# A nanobody on the strands of a Helicobacter cupin

A phenylalanine stood out among the polar side chains of one strand in the target, a cupin from an unclassified Helicobacter, and the starting nanobody gathered hydrophobic residues around it. The structures and binding outcomes described here were all computed, and none was measured.

Target sequence: MINWLNADFSKKVQFNKLVSSPASDEMQIVIPAGEEIKEHKSPSMIAIQVLKGEIELKVLCSMFTLKDGDMKVIDTGGVEHALKAKVDSVVRLSIYKK

Starting nanobody: QVQLVESGGGLVQPGGRLRLSCAASGFTFSTTLMQWYRQSPGTERELVAAILSILGFIDYGDSVKGRFTISRDNAKTTVYLEMNSLKPEDTATYYCSARLNWRDYWGRGTQVTVSS

Predicted structure:
Amino acid sequence: MINWLNADFSKKVQFNKLVSSPASDEMQIVIPAGEEIKEHKSPSMIAIQVLKGEIELKVLCSMFTLKDGDMKVIDTGGVEHALKAKVDSVVRLSIYKK
Amino acid sequence: QVQLVESGGGLVQPGGRLRLSCAASGFTFSTTLMQWYRQSPGTERELVAAILSILGFIDYGDSVKGRFTISRDNAKTTVYLEMNSLKPEDTATYYCSARLNWRDYWGRGTQVTVSS
Repeated sequence: MINWLNADFSKKVQFNKLVSSPASDEMQIVIPAGEEIKEHKSPSMIAIQVLKGEIELKVLCSMFTLKDGDMKVIDTGGVEHALKAKVDSVVRLSIYKK
Repeated sequence: QVQLVESGGGLVQPGGRLRLSCAASGFTFSTTLMQWYRQSPGTERELVAAILSILGFIDYGDSVKGRFTISRDNAKTTVYLEMNSLKPEDTATYYCSARLNWRDYWGRGTQVTVSS
């Protein structure tokens, strides 16, 4: 059994791969308030879901606010995106394989 | 099985350079956080650098910023640590690690000695 909310916010951003299967890798991202993840491009298809907290998600020139339970799917590869935590947040990142 | 094999350590003069390699297998490399740690006798292990290939994420310990560069070769599933402007205080055993399921998996380490 995996408790996706098992998180330590006293450290910097943490990345924990919790599930690996032929269909996807599922990663827990622990983002303390005010921390961010900058990136230049994404894998092919991903899903970003906030399990706890509040995340500002930038996808190209668009901004989204995701709260508990919100999920954004980025279904096109090579799309730049970034995350910033407004409060201590736990994110599930699904990285699809094909 | 997770396997991590470090290489490239050795003896070098102050101001010199070394390149460490970590060959990884047994897990999906691009979606796994890879790290370099180091430990000197009588000290705790210290984070040197981290890389997560899928997100292009790179981080460095304060004492090595600007001197060390972490990089990767996804085709060879290998992480590198390019060490420049080496100082005697960089002398340590350098460990490659992979972060899976809230656990760190460790290689056996490679010794780096910078003689003054």

Residues were numbered sequentially along each chain, without an antibody numbering scheme. Each design was built from and compared with the reference, the best design up to that point, initially the starting nanobody.

## The strand around target K17

The first design changed N to R at position 101 in CDR3, where the asparagine made a backbone-to-backbone hydrogen bond with target K17. The predicted effect was neutral, and the reference stayed. Arginine kept that bond, lay against target L18 and hydrogen-bonded to its backbone, but these additions brought no evident gain.

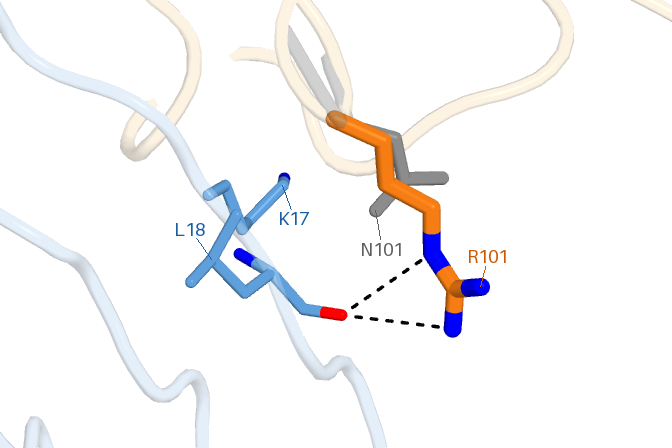
N to R at position 101 near target K17 and L18, with the old side chain gray, the new one orange and target residues blue. Throughout, dashed lines are the polar contacts of just the one model drawn; a bond that most other predictions lack is treated as absent in the text.

The next design combined L to P at position 33 with N to S at position 101. The CDR1 leucine had rested on target F15, the strand's phenylalanine, while the asparagine bonded to the K17 backbone. The calculation strongly disfavored the pair and gave no reliable binding geometry. Proline may have distorted CDR1, though serine could also have contributed.

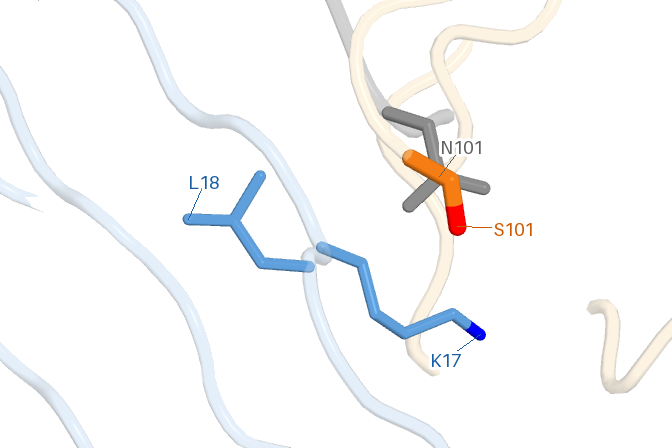
N to S at position 101, beside target K17 and L18.

T to I at position 31 came with R to N at position 99. The threonine had hydrogen-bonded to target K17 and D25 and touched I95, and the arginine had bonded to target N16. The modelled interaction became much weaker, with no dependable placement. Isoleucine lacks a hydroxyl and asparagine has a shorter reach, so either could have broken a polar link.

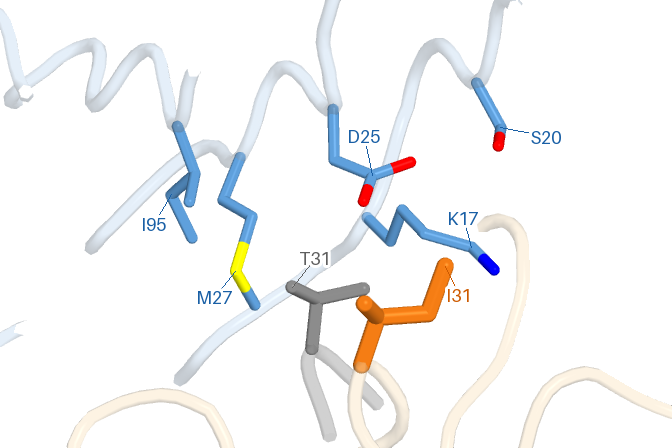
T to I at position 31, with target K17, S20, D25, M27 and I95.

## Target F15 and the CDR1 and CDR2 loops

Another design joined T to F at position 32 with L to K at position 55. The threonine had hydrogen-bonded to target K17, and the CDR2 leucine had nestled against target F15 and L93. Together they were predicted to destabilize the complex greatly, leaving its arrangement uncertain. A lost hydrogen bond and a charge on a hydrophobic surface were both plausible causes.

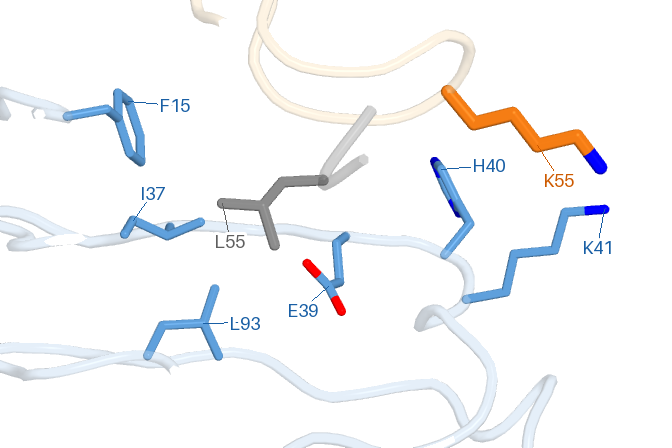
L to K at position 55, overlaid on the earlier design's pose, near target F15, I37, H40 and L93.

F to W at position 57 enlarged a CDR2 ring that lay against target F15. The substitution was computed to be favorable, and this design became the reference. Tryptophan kept the same partner. Its broader ring may have covered F15 better, although no new contact accounted for the gain.

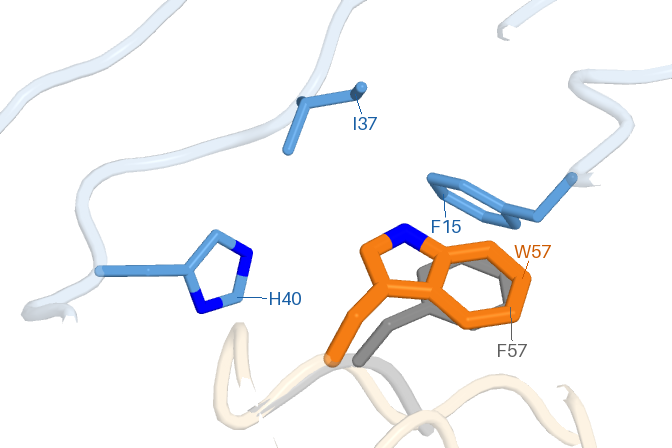
F to W at position 57, with target F15, I37 and H40.

T to V at position 28 was paired with L to K at position 33. The threonine's backbone had bonded to target K17, and the leucine had touched F15. The predicted effect was strongly negative, and no trustworthy complex emerged. Since valine retains the backbone groups, lysine beside the target's ring seemed the likelier problem, but neither was tested alone.

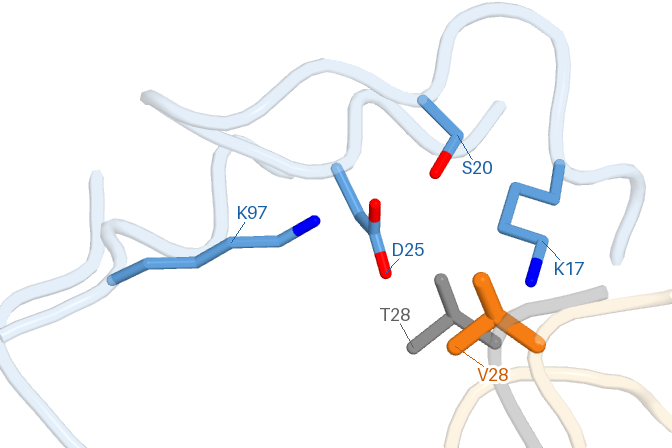
T to V at position 28, near target K17, S20, D25 and K97.

T to K at position 32 accompanied L to A at position 55, replacing a hydrogen-bond partner of target K17 and a leucine that covered F15. The calculation heavily disfavored this design and could not place it with confidence. The new lysine may have repelled K17, and alanine may have left a gap.

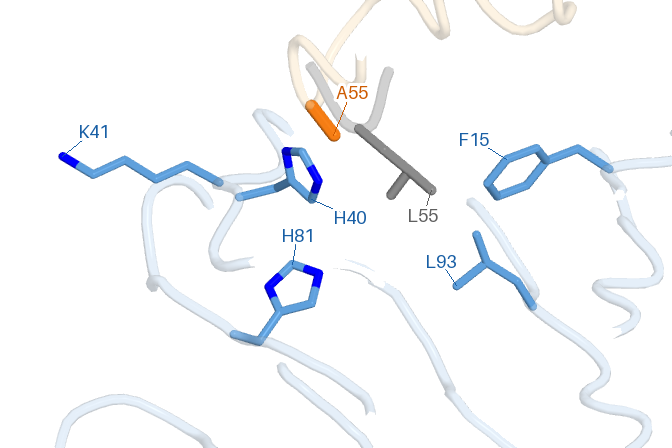
L to A at position 55, overlaid on the earlier design's pose, near target F15, H40, H81 and L93.

Next came T to E at position 28 and L to F at position 33, again replacing residues that met target K17 through the backbone and F15 through the side chain. The modelled interaction grew stronger, and both were carried forward. Binder E28 formed a salt bridge with K17, despite lying near the like-charged target D25, while binder F33 spanned target Q14 and F15. Charge pairing, broader packing or both could have helped. Elsewhere, binder T31 left target D25 and I95 and leaned on K17, binder L55 reached target S42, and binder W57 reached target I37.

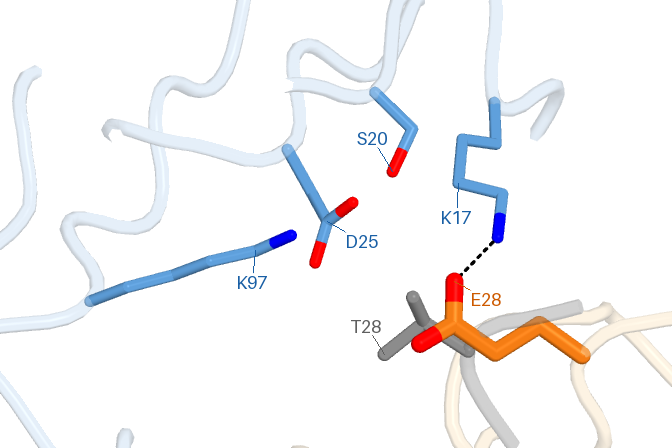
T to E at position 28, with target K17, S20, D25 and K97.

## The surface from target M27 to P43

I to L at position 54 was combined with L to F at position 55. The isoleucine had sat against target P43 and I95, and the leucine now lay against target H40 and S42. This pair was computed to be highly unfavorable and had no well-defined binding mode. Both residues remained hydrophobic, suggesting that branching or bulk mattered at this turn of CDR2.

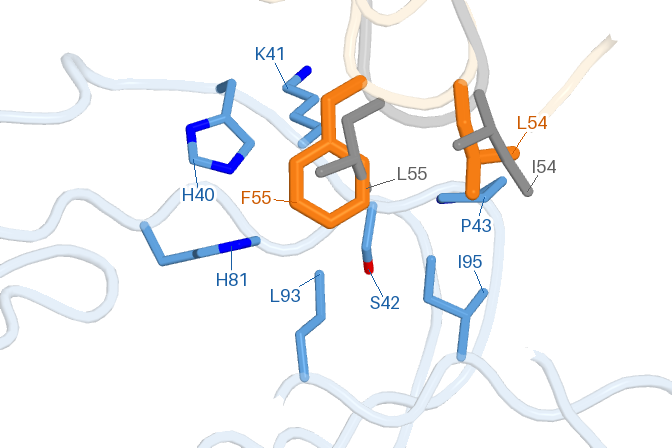
I to L at position 54 and L to F at position 55, near target H40, S42, P43, L93 and I95.

L to F at position 52 arrived with D to L at position 104. The leucine had contacted target F15 and M27, and the CDR3 aspartate had formed a salt bridge with target K11. The predicted effect was sharply negative, with the nanobody's position unresolved. The ring may have crowded the interface, and leucine could not replace the charge pair.

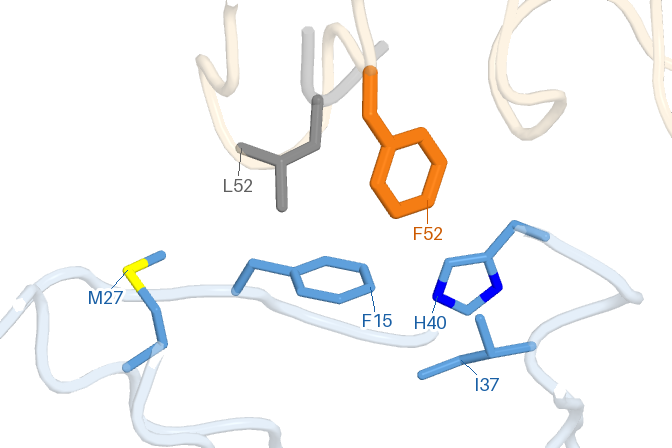
L to F at position 52, with target F15, M27, I37 and H40.

T to V at position 31 was made alongside F to Y at position 33. The threonine had hydrogen-bonded to target K17 and touched M27, while the phenylalanine covered target Q14 and F15. These small changes were predicted to destabilize the complex severely, and no credible geometry remained. One removed a bonding hydroxyl, as the earlier isoleucine had, and the other added a hydroxyl that may have had no room.

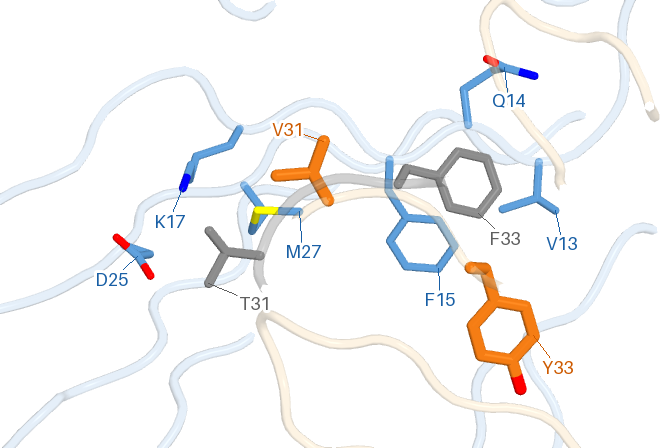
T to V at position 31 and F to Y at position 33, near target Q14, F15, K17, D25 and M27.

## Target I37 and the CDR3 contacts

A further design changed W to I at position 57 and N to R at position 101. The tryptophan had lain against target F15, I37 and H40, while the asparagine by now only grazed target N16, K17 and L18. The calculation favored the combination, which became the reference. Isoleucine kept the tryptophan's partners with less bulk, and arginine hydrogen-bonded to the L18 backbone. Arginine had been neutral earlier, but its surroundings had since shifted, so the gain could not be assigned to either substitution.

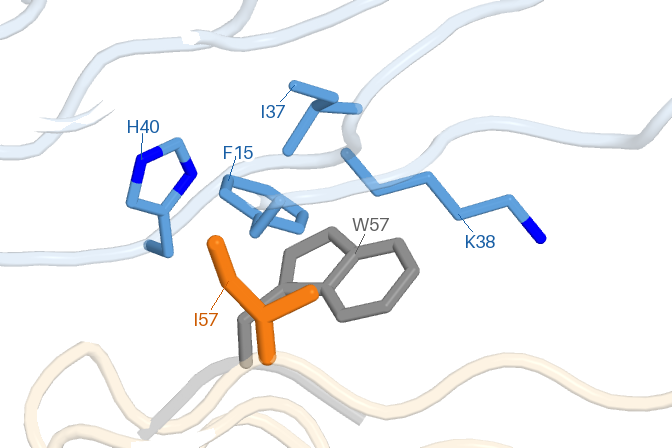
W to I at position 57, with target F15, I37, K38 and H40.

F to L at position 33 was coupled with W to F at position 102. The phenylalanine had covered target Q14 and F15. The CDR3 tryptophan had lodged among target N3, N6, N16, L18 and Q28, hydrogen-bonding to Q28 and the N6 backbone and, through its own backbone, to N16. The modelled interaction weakened greatly, and the placement became unreliable. Leucine 33 had been tolerated in earlier references, which cast more suspicion on losing the indole.

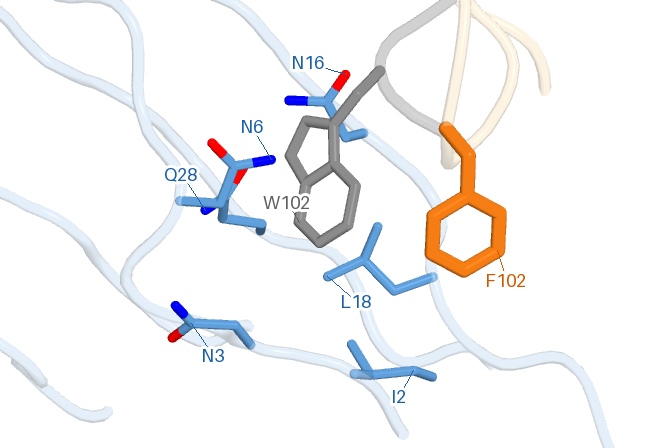
W to F at position 102, overlaid on the earlier design's pose, near target N3, N6, N16, L18 and Q28.

W to F at position 102 was also tried with D to H at position 59. Besides the tryptophan's network, this replaced an aspartate that formed a salt bridge with target K12 and lay near target E35. The design was computed to be very unfavorable, again without a convincing complex. Phenylalanine's smaller surface and lack of a ring NH could explain both results, although the lost charge pair may have contributed here.

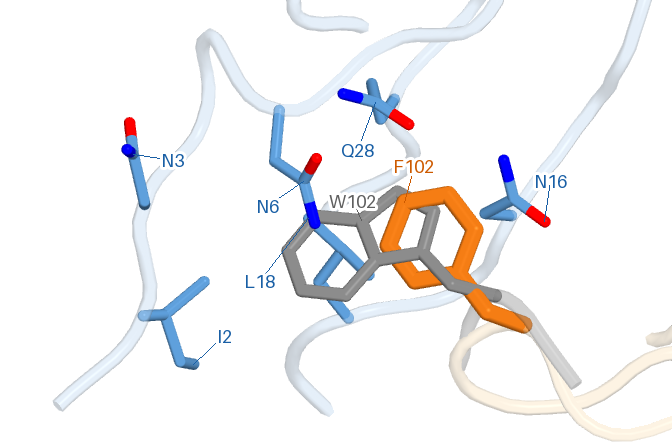
W to F at position 102, with target I2, N3, N6, N16, L18 and Q28.

G to D at position 56 came with I to F at position 57. The glycine had no persistent target contact, and the isoleucine touched target F15, I37 and H40. The predicted interaction was essentially unchanged, so neither was kept. Aspartate also found no steady partner, while phenylalanine retained F15 and I37 and traded H40 for target V13. Binder L55 moved from target S42 and I95 to F15 and L93, and binder D59 settled against target K12. The gains and losses may have balanced.

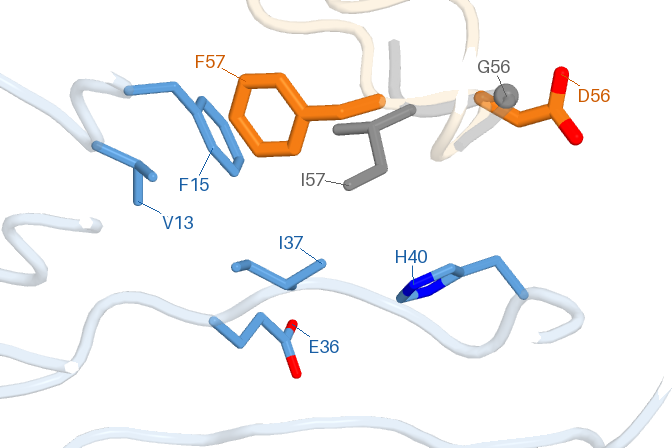
G to D at position 56 and I to F at position 57, near target V13, F15, I37 and H40.

I to L at position 57 altered only the branching of the residue touching target F15, I37 and H40. The calculation disfavored it. Leucine kept the same partners, and the backbone of binder Y60 gained a hydrogen bond to target K12, so the contacts did not explain the loss. A subtle difference in fit may have been responsible.

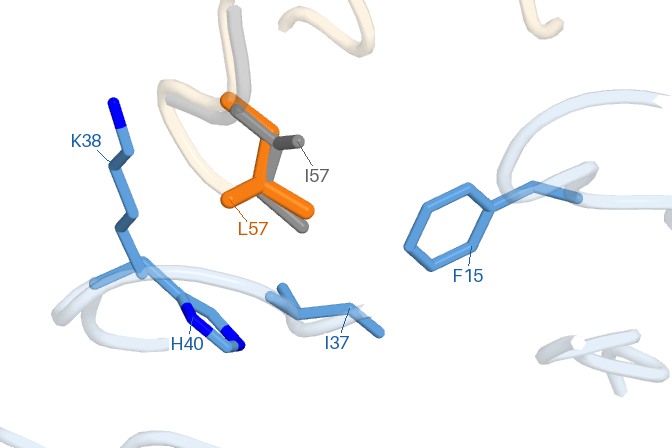
I to L at position 57, with target F15, I37, K38 and H40.

## The whole interface

The best design overall was the one that introduced I57 and R101 while retaining E28 and F33. It was strongly favored over the starting nanobody by the calculation, and its interface was predicted with confidence.

Final nanobody: QVQLVESGGGLVQPGGRLRLSCAASGFEFSTTFMQWYRQSPGTERELVAAILSILGIIDYGDSVKGRFTISRDNAKTTVYLEMNSLKPEDTATYYCSARLRWRDYWGRGTQVTVSS

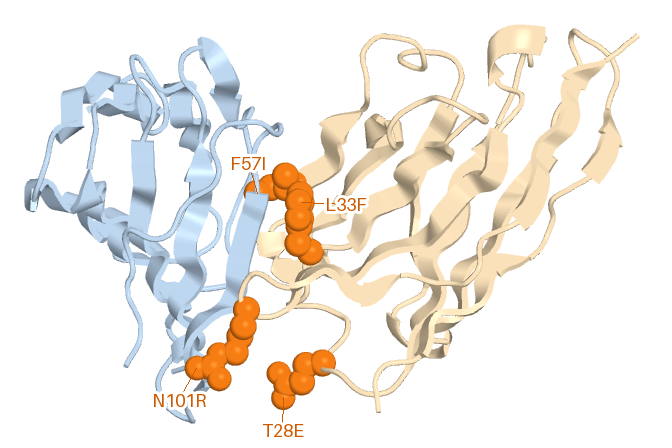
The final complex, with the target pale blue, the binder pale orange and side chains that differ from the start as orange spheres.

The predictions favored hydrophobic cover for target F15 and the surface running through M27, I37, P43 and I95, supplied by binder F33, L52, I54, L55 and I57. Shape appeared to matter: position 57 accommodated aromatic rings and isoleucine, yet leucine fell short of isoleucine. Around this core, the preferred design met target K17 with an acid at binder position 28 and a hydroxyl at 31, and target K12 and K11 with acids at 59 and 104. In CDR3, it had R99 bonding to target N16, R101 reaching the L18 backbone, and tryptophan at 102 bonding to target Q28.

The predictions argued against lysine or proline in the hydrophobic core, larger rings at binder positions 52 and 55, tyrosine at 33, replacing the threonines at 31 and 32, and shrinking W102. Each of these cautions came from paired substitutions, so the individual responsibility remained an inference.